# Reading an antibody interface on a bacterial carrier domain

The target is a carrier domain-containing protein from a Marinilabiliales bacterium, and the binder is an antibody Fv.

Target sequence: MELLINDFISKIENEFDDVAPGSVKPETKFRDHFDWTSVNALVLFSMINVEYNVTLSAEDLHKSVTVEDLFNIIVSKTNNG

Starting Fv: VH: QVQLKESGPGLVAPSQSLSITCTVSGFSHPDDGINWVRQPPGKGLEWLGMISSDGSTTYNSALKSRLSISKDNSKSQVFLKMNSLHTDDTARYYCARKVHTRIDYWGQGTTLTVSS VL: DIQMTQSPASLSASVGETVTITCRASGNVGDNLAWYQQKQGKSPQLLVYYIEWLVDGVPSRFSGSGSGTQYSLKINSLQPEDFGSYYCQHGYRGILTFGGGTKLEIK

Modelled complex:
């Protein structure tokens, strides 16, 4: 299955009510763009787990700054090989 | 701020070897790679290869037997070496930074002419 | 490896016209597709990445679209500074592949 960043962006925008459609870009810094609380972090991780069957580690999150960074980790873990 | 500057010999005889240096500054993203791209006069862009931050290399399969990309981190330099030159290798040679799947910054390029 | 076939190879148009440049891939490239502009005597510059996202500062008269194997760059209301060459590019596992280019000239 080909993973598409534009689908991932759509899923993020659909997951967070306070995120305007079209406001999320590949280079969006997610900690600045979302109200970054432990609840919203869990919502994001749960969506990634449900939609992509990927579990992010604390190190994965620490190393990630942008939406694109998260997506590339998802791609990497999906392709494991 | 990212800066890329190519320097090379300008003119080289056929059958000889090319060495071009890319001097790099402002480069810090772990997934970034330095890529080499050439453009013959009046023609399109041809990707030659890349070296990633960890030193691993990938080459254009059609040219890989003649190409070598290496780096010296202490000097912030990346090197393109190409052997067995012929006149079709005449081109402008660029070093360029790749971020994920695209090039976001190009050097100014340096011209190589292969002529007897 | 994926091949990128770009058309047309050259195109003449007047200021104010709308043009479309097409890039066709030999296999599905997903959304890993970029467009570059190269003005005469200059280095290429990134215009569009992930099919449709404009680099900051690129005018909104540029738009990218496509899916699967066929992609387009559209330039509405051409301006004098838009003439030059355009390249599509696919990237996969560290390999970059460019289309053959489209030279856009003043009619």
């Amino acid at each position: 299955m080909e993973l598409l960043i534009n689908d991932f962006i759509s899923k993020i925008e659909n997951e967070f009510d306070d995120v305007a459609p079209g406001s999320v870009k590949p280079e969006t810094k997610f900690r600045d763009h979302f109200d970054w609380t432990s609840v919203n972090a869990l919502v994001l991780f749960s969506m990634i787990n449900v939609e992509y069957n990927v579990t992010l580690s604390a190190e994965d999150l620490h190393k990630s700054v942008t939406v694109e960074d998260l997506f590339n980790i998802i791609v990497s873990k999906t392709n494991n090989g | 701020q990212v800066q890329l500057k190519e320097s090379g010999p300008g003119l080289v005889a056929p059958s000889q070897s090319l060495s071009i240096t890319c001097t790099v500054s402002g480069f810090s993203h772990p997934d970034d790679g330095i890529n080499w791209v050439r453009q013959p006069p009046g023609k399109g862009l041809e990707w030659l290869g890349m070296i990633s931050s960890d030193g691993s290399t990938t080459y254009n399969s059609a040219l890989k037997s003649r190409l070598s990309i290496s780096k010296d981190n202490s000097k912030s330099q990346v090197f393109l070496k190409m052997n067995s030159l012929h006149t079709d290798d005449t081109a402008r040679y660029y070093c360029a930074r790749k971020v994920h799947t695209r090039i976001d910054y190009w050097g100014q390029g340096t011209t190589l002419t292969v002529s007897s | 490896d994926i091949q990128m076939t770009q058309s047309p190879a050259s195109l003449s148009a007047s200021v104010g016209e709308t043009v479309t440049i097409t890039c066709r891939a030999s296999g599905n490239v997903g959304d890993n597709l970029a467009w570059y502009q190269q003005k005469q005597g200059k280095s290429p510059q990134l215009l569009v990445y992930y099919i449709e996202w404009l680099v900051d500062g690129v005018p909104s008269r540029f738009s990218g679209s496509g899916s699967g194997t066929q992609y387009s760059l559209k330039i509405n209301s051409l301006q004098p500074e838009d003439f030059g060459s355009y390249y599509c590019q696919h990237g996969y596992r560290g390999i970059l592949t460019f289309g053959g280019g489209t030279k856009l000239e003043i009619k």

Binder residues carry the label HC (heavy chain) or LC (light chain), and residues without either label belong to the target. Numbering runs sequentially along each chain rather than following an antibody scheme. Nothing here has been made or tested in a lab: every structure and every effect on binding is a prediction.

The site combines helical residues I5, N6, I9, E68, D69 and N72 with loop residues E2, L4, V24, K25, P26 and E27. In the starting model, HC H100 and HC R102 reach the helix bearing E68. LC D31 sits by the target's N-terminal stretch, while LC Y49, Y50 and W53 gather around the target's P26.

Each variant makes one substitution in the working design, the best sequence so far, and is compared with it.

## 1. HC H100Y

Replacing histidine with tyrosine at HC 100, in CDR-H3, gives a far better predicted binder. The histidine rests against the target's E68 and N72 and hydrogen bonds to N72. Tyrosine keeps that packing but bonds to D69 instead. Its longer reach and its hydroxyl, a good donor to a carboxylate, plausibly suit this acidic helix. LC E52 also picks up a hydrogen bond to the target's N6, so the benefit may not be entirely local. This variant becomes the working design.

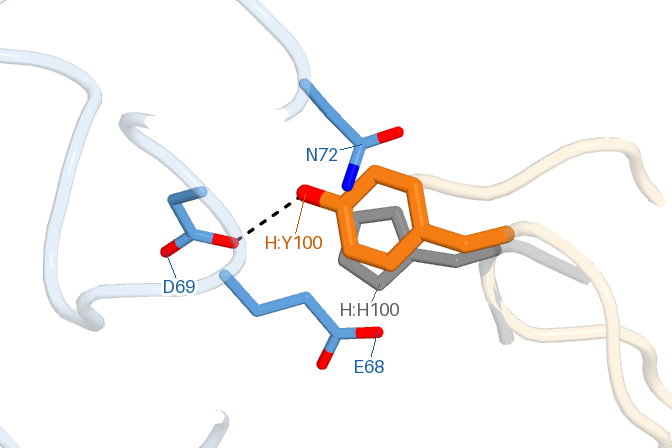
HC H100Y beside target E68, D69 and N72, with the old side chain in gray, the new one in orange and target residues in blue. Only one of the repeated predictions is pictured each time, with dashes for its possible hydrogen bonds; the text follows the consensus of the predictions, so the two can differ.

## 2. HC R102K

With lysine in place of arginine at HC 102, also in CDR-H3, the design ranks worse. Both residues form a salt bridge with the target's E68, so the contacts alone do not explain the drop. Arginine's broad, flat guanidinium group may engage the carboxylate with better geometry than lysine's single amine. The arginine stays.

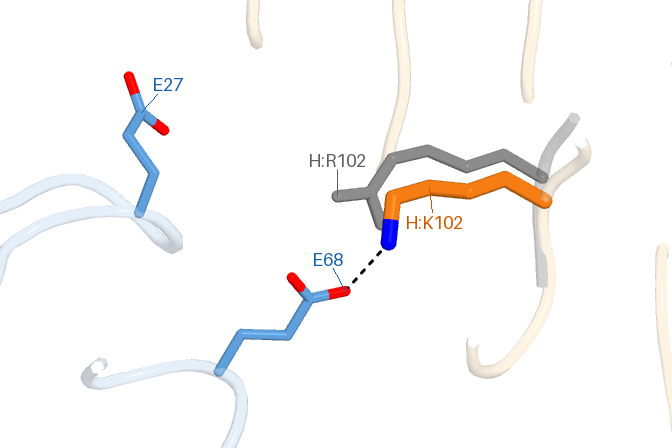
HC R102K with target E27 and E68.

## 3. HC T58S

Swapping threonine for serine at HC 58 leaves the ranking about where it was. Neither side chain makes steady contact with the target from this CDR-H2 position, so removing a methyl group probably has little to disturb. The working design keeps threonine.

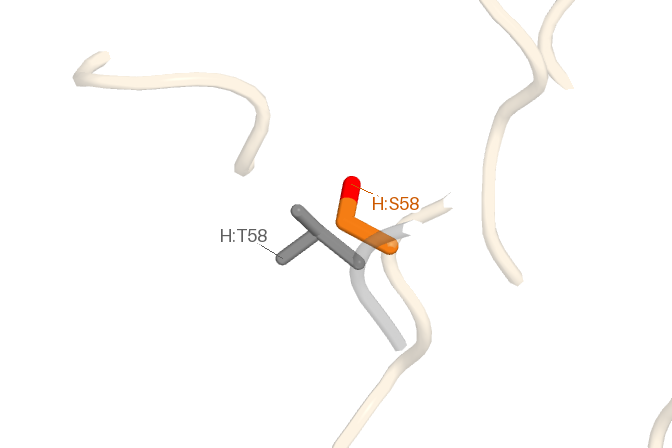
HC T58S, with no target residue near enough to draw.

## 4. HC I34V

Shortening isoleucine to valine at HC 34, in CDR-H1, makes no real difference to predicted binding. Both are branched and hydrophobic, and neither has a lasting contact with the target. The substitution is not carried forward.

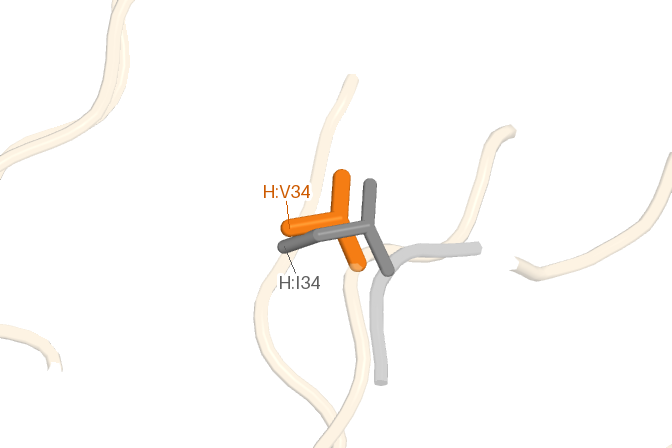
HC I34V, with no target residue within drawing range.

## 5. LC I51V

The same isoleucine-to-valine substitution at LC 51, in CDR-L2, ranks better. Isoleucine has no steady target contact here, and valine only grazes N6. Meanwhile, LC D31 begins to pack against that same target asparagine.

Such a light touch from valine seems too little to explain the gain. More likely, the smaller side chain lets the neighboring light-chain loops settle around N6. LC V51 joins the working design.

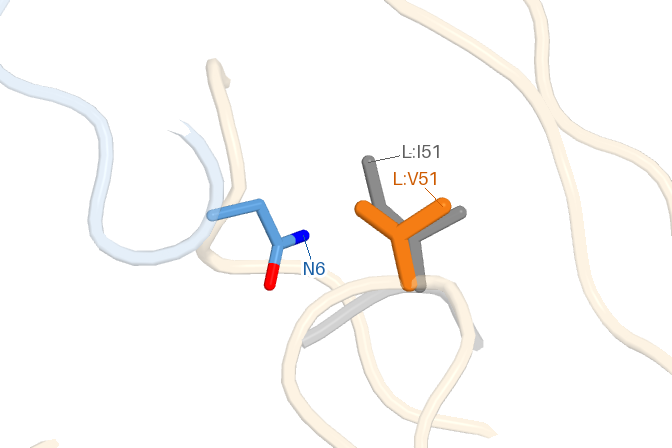
LC I51V next to target N6.

## 6. LC E52I

Changing the next CDR-L2 residue, LC 52, from glutamate to isoleucine produces a better predicted binder. Glutamate hydrogen bonds to the target's N6, whereas isoleucine packs against it. Elsewhere, HC H29 gains a hydrogen bond to the target's D69.

Giving up a hydrogen bond can be worthwhile. N6 already has polar partners in LC D31, Y50 and W53, so a nonpolar cover may serve it better than another one. Removing a negative charge may also help against an acidic target. The working design takes on LC I52.

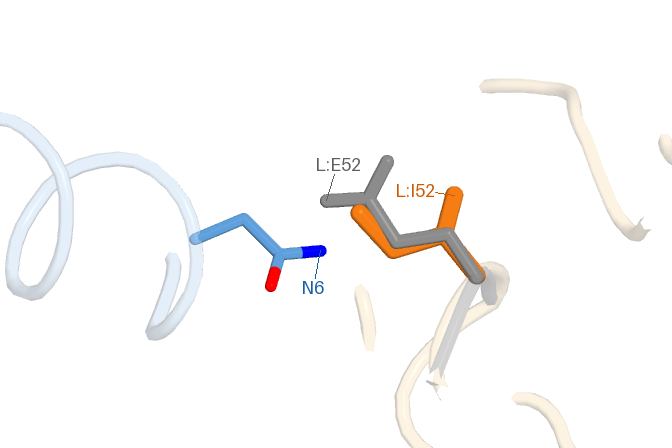
LC E52I next to target N6.

## 7. LC R93N

Asparagine in place of arginine at LC 93, in CDR-L3, ranks about the same. Neither residue engages the target steadily. A positive charge might seem useful against so many carboxylates, but this one has no regular partner across the interface, and removing it has no clear cost. The working design is unchanged.

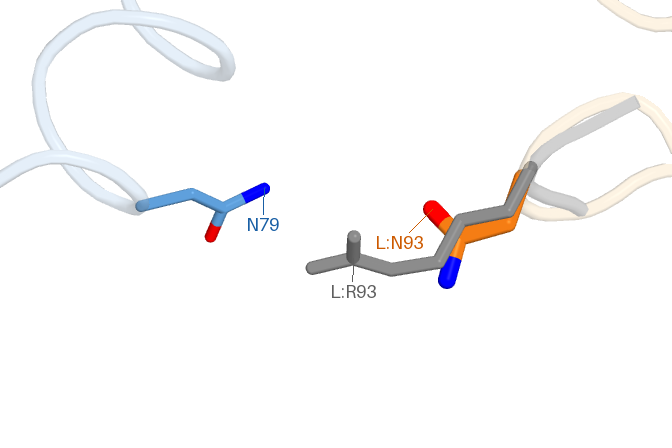
LC R93N with target N79.

## 8. LC W53P

Putting proline in place of tryptophan at LC 53, in CDR-L2, makes a far poorer predicted binder. Tryptophan spans two parts of the target, hydrogen bonding to N6 and lying against I9 on the helix while also covering K25 and P26 in the loop. Proline retains only the P26 contact, and LC I52 loses its packing on N6 as well.

A new salt bridge between LC D56 and the target's K25 does not make up the difference. The likely cost is the loss of a broad aromatic surface, though proline may also distort the loop. Tryptophan is retained.

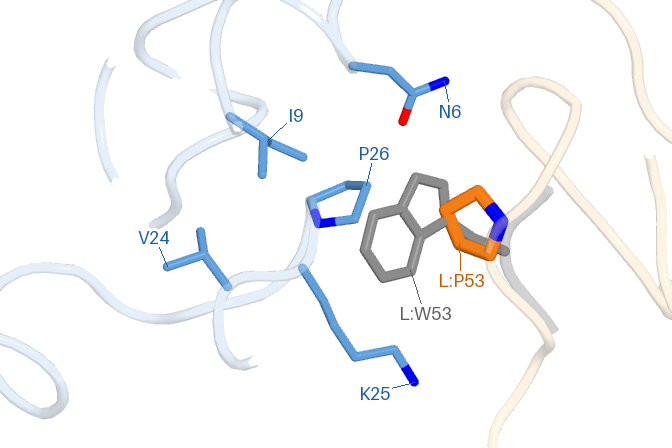
LC W53P among target N6, I9, V24, K25 and P26.

## 9. LC D31L

When leucine replaces aspartate at LC 31, in CDR-L1, the design ranks far worse. Aspartate packs on the target's L4 and N6, and hydrogen bonds both to the backbone of I5 and N6 and to the N6 side chain. Leucine keeps just the L4 packing.

The damage spreads: LC N28 loses a hydrogen bond it has been making to the target's E2, and LC Y50 loses its backbone hydrogen bond to N6. LC D56 again pairs with the target's K25. Backbone NH groups near the start of a helix often need an outside acceptor, which a carboxylate can supply and leucine cannot. The aspartate stays.

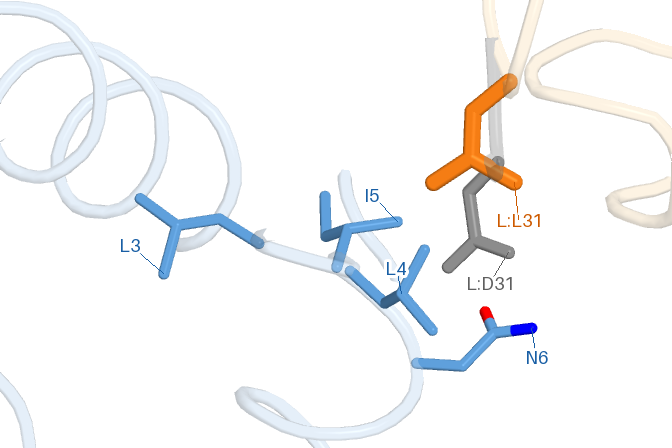
LC D31L beside target L3, L4, I5 and N6.

## 10. LC Y49P

Exchanging tyrosine for proline at LC 49 yields a much poorer predicted binder. Although it belongs to the framework, this tyrosine lies against the target's P26 and E27 and hydrogen bonds to E27. Proline makes no steady target contact, and new packing between LC W53 and the target's V24 does not compensate.

An aromatic ring is a natural partner for the target's proline, so losing it probably hurts. Strain on the binder's backbone just before CDR-L2 could add to the cost. The substitution is discarded.

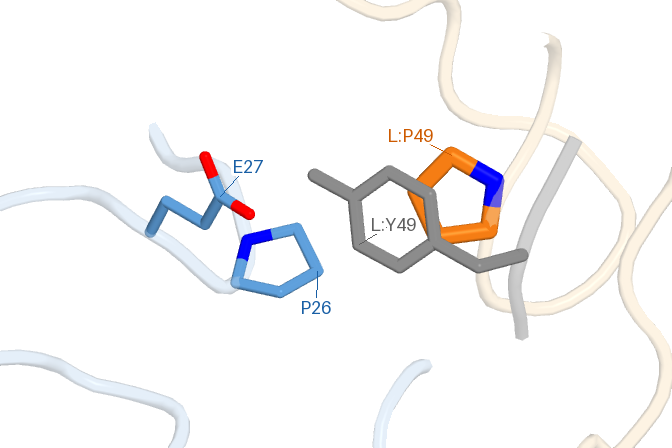
LC Y49P with target P26 and E27.

## 11. HC H29R

Trading histidine for arginine at HC 29, in CDR-H1, leaves predicted binding essentially unchanged. The histidine's hydrogen bond to the target's D69 disappears, and arginine finds no steady partner despite its charge. That bond therefore seems to contribute little, which suggests it is not the main reason for the gain in variant 6. Histidine remains in the working design.

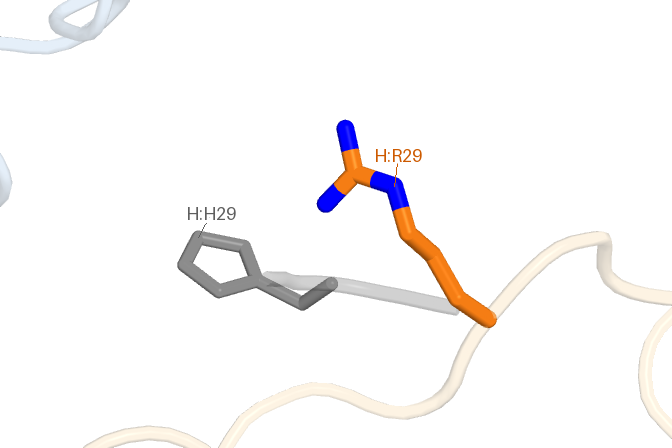
HC H29R, with the old binder laid onto the new pose and no target residue near enough to draw.

## 12. LC D31V

Valine in place of aspartate at LC 31 ranks far worse. Like leucine, it touches the target's L4 but cannot make the aspartate's hydrogen bonds to I5 and N6. Once more, the LC N28 bond to E2 and the LC Y50 backbone bond to N6 vanish, this time along with the HC H29 bond to D69. LC Y50 gains a hydrogen bond to the target's N72 and LC D56 a salt bridge to K25, without rescuing the design.

Nonpolar side chains of different sizes have much the same effect, which points to the missing polar group more than to poor fit. LC D31 is kept.

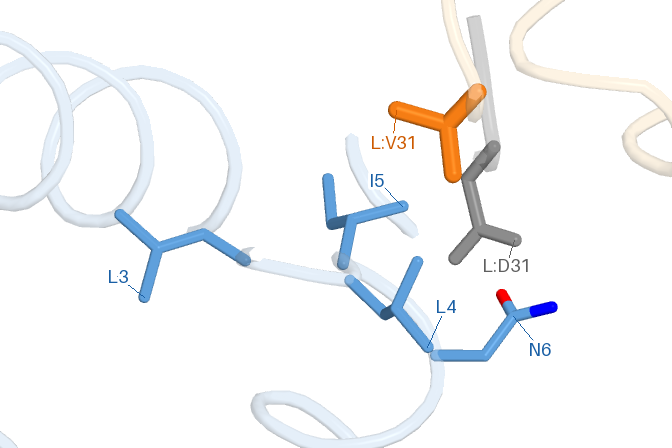
LC D31V beside target L3, L4, I5 and N6.

## 13. LC D56L

Turning aspartate into leucine at LC 56, at the end of CDR-L2, ranks neither clearly better nor clearly worse. Neither the working design's aspartate nor the leucine contacts the target steadily. The salt bridge to the target's K25 appears only in variants that disrupt other contacts, so it may simply reflect a shifted pose. Leucine is not adopted.

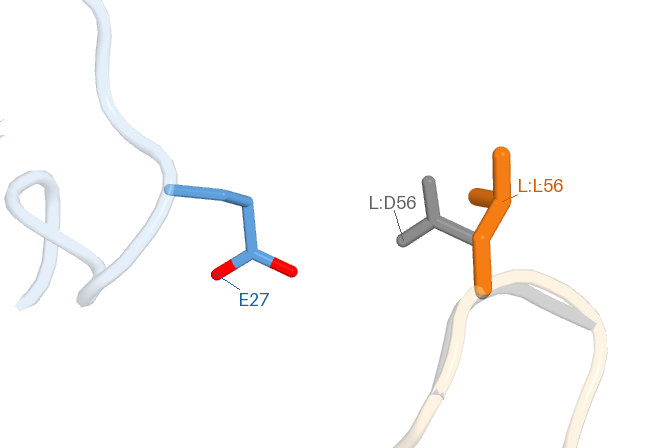
LC D56L with target E27.

## 14. HC K98Q

Substituting glutamine for lysine at HC 98 gives a roughly equivalent predicted binder. Despite sitting in CDR-H3, neither residue holds a contact with the target. HC H29 loses its hydrogen bond to the target's D69, again with no clear penalty. The working design keeps lysine.

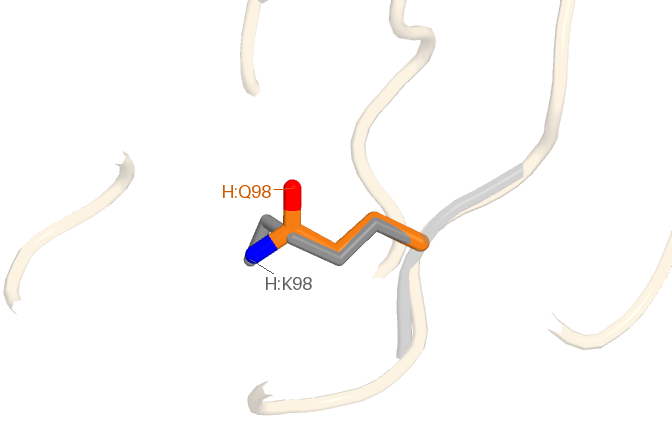
HC K98Q, with no target residue close enough to show.

## 15. LC Y50V

With valine replacing tyrosine at LC 50, in CDR-L2, the variant is a far poorer predicted binder. Tyrosine touches all three segments of the site, packing on the target's I5, P26 and E68 and hydrogen bonding to E68. Valine preserves the I5 and P26 contacts and the backbone hydrogen bond to N6, but no longer reaches E68.

Other contacts go too: HC H29 with D69, LC N28 with E2, and LC I52 with N6. The tyrosine's length and hydroxyl appear to tie the site together in a way a short hydrophobic residue cannot. It stays in place.

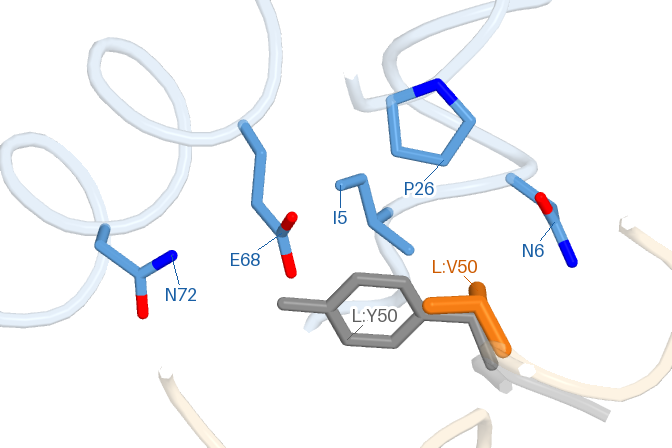
LC Y50V among target I5, N6, P26, E68 and N72.

## The final design

The best design carries HC H100Y, LC I51V and LC E52I. It ranks far better than the starting Fv, and its interface is predicted with confidence.

Final Fv: VH: QVQLKESGPGLVAPSQSLSITCTVSGFSHPDDGINWVRQPPGKGLEWLGMISSDGSTTYNSALKSRLSISKDNSKSQVFLKMNSLHTDDTARYYCARKVYTRIDYWGQGTTLTVSS VL: DIQMTQSPASLSASVGETVTITCRASGNVGDNLAWYQQKQGKSPQLLVYYVIWLVDGVPSRFSGSGSGTQYSLKINSLQPEDFGSYYCQHGYRGILTFGGGTKLEIK

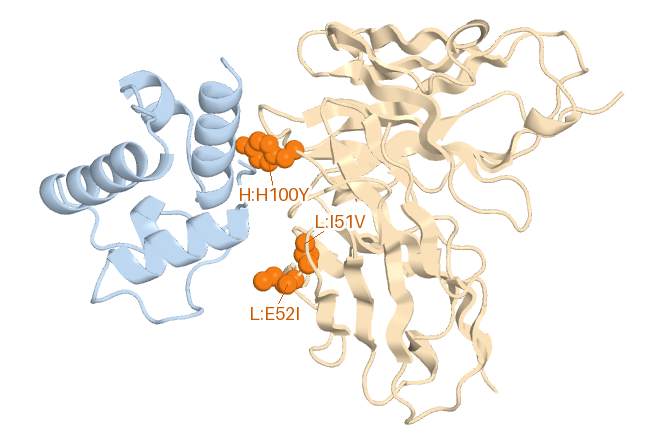
The final complex, with the target in pale blue, the binder in pale orange and the side chains that differ from the start as orange spheres.

## What the predictions favor

Around the target's I5 and N6, the predictions favor a short hydrogen bond acceptor with nonpolar support. Aspartate at LC 31 engages the target's backbone, and neither leucine nor valine can stand in. Nearby, isoleucine is preferred to glutamate at LC 52, and valine to isoleucine at LC 51.

Around the target's P26, they favor large aromatics that can also hydrogen bond: LC Y49 reaching E27, LC Y50 reaching E68 and LC W53 reaching N6. The smaller replacements, proline at LC 49 or 53 and valine at LC 50, all carry large predicted costs.

On the helix bearing E68, D69 and N72, they favor tyrosine over histidine at HC 100 and arginine over lysine at HC 102. The substitutions tried at HC 29, 34, 58 and 98 and at LC 56 and 93 matter little.

The main thing to avoid is trading a central contact for a peripheral one. In these models, a new salt bridge to the target's K25 never offsets the loss of LC D31's hydrogen bonds or LC W53's aromatic cover.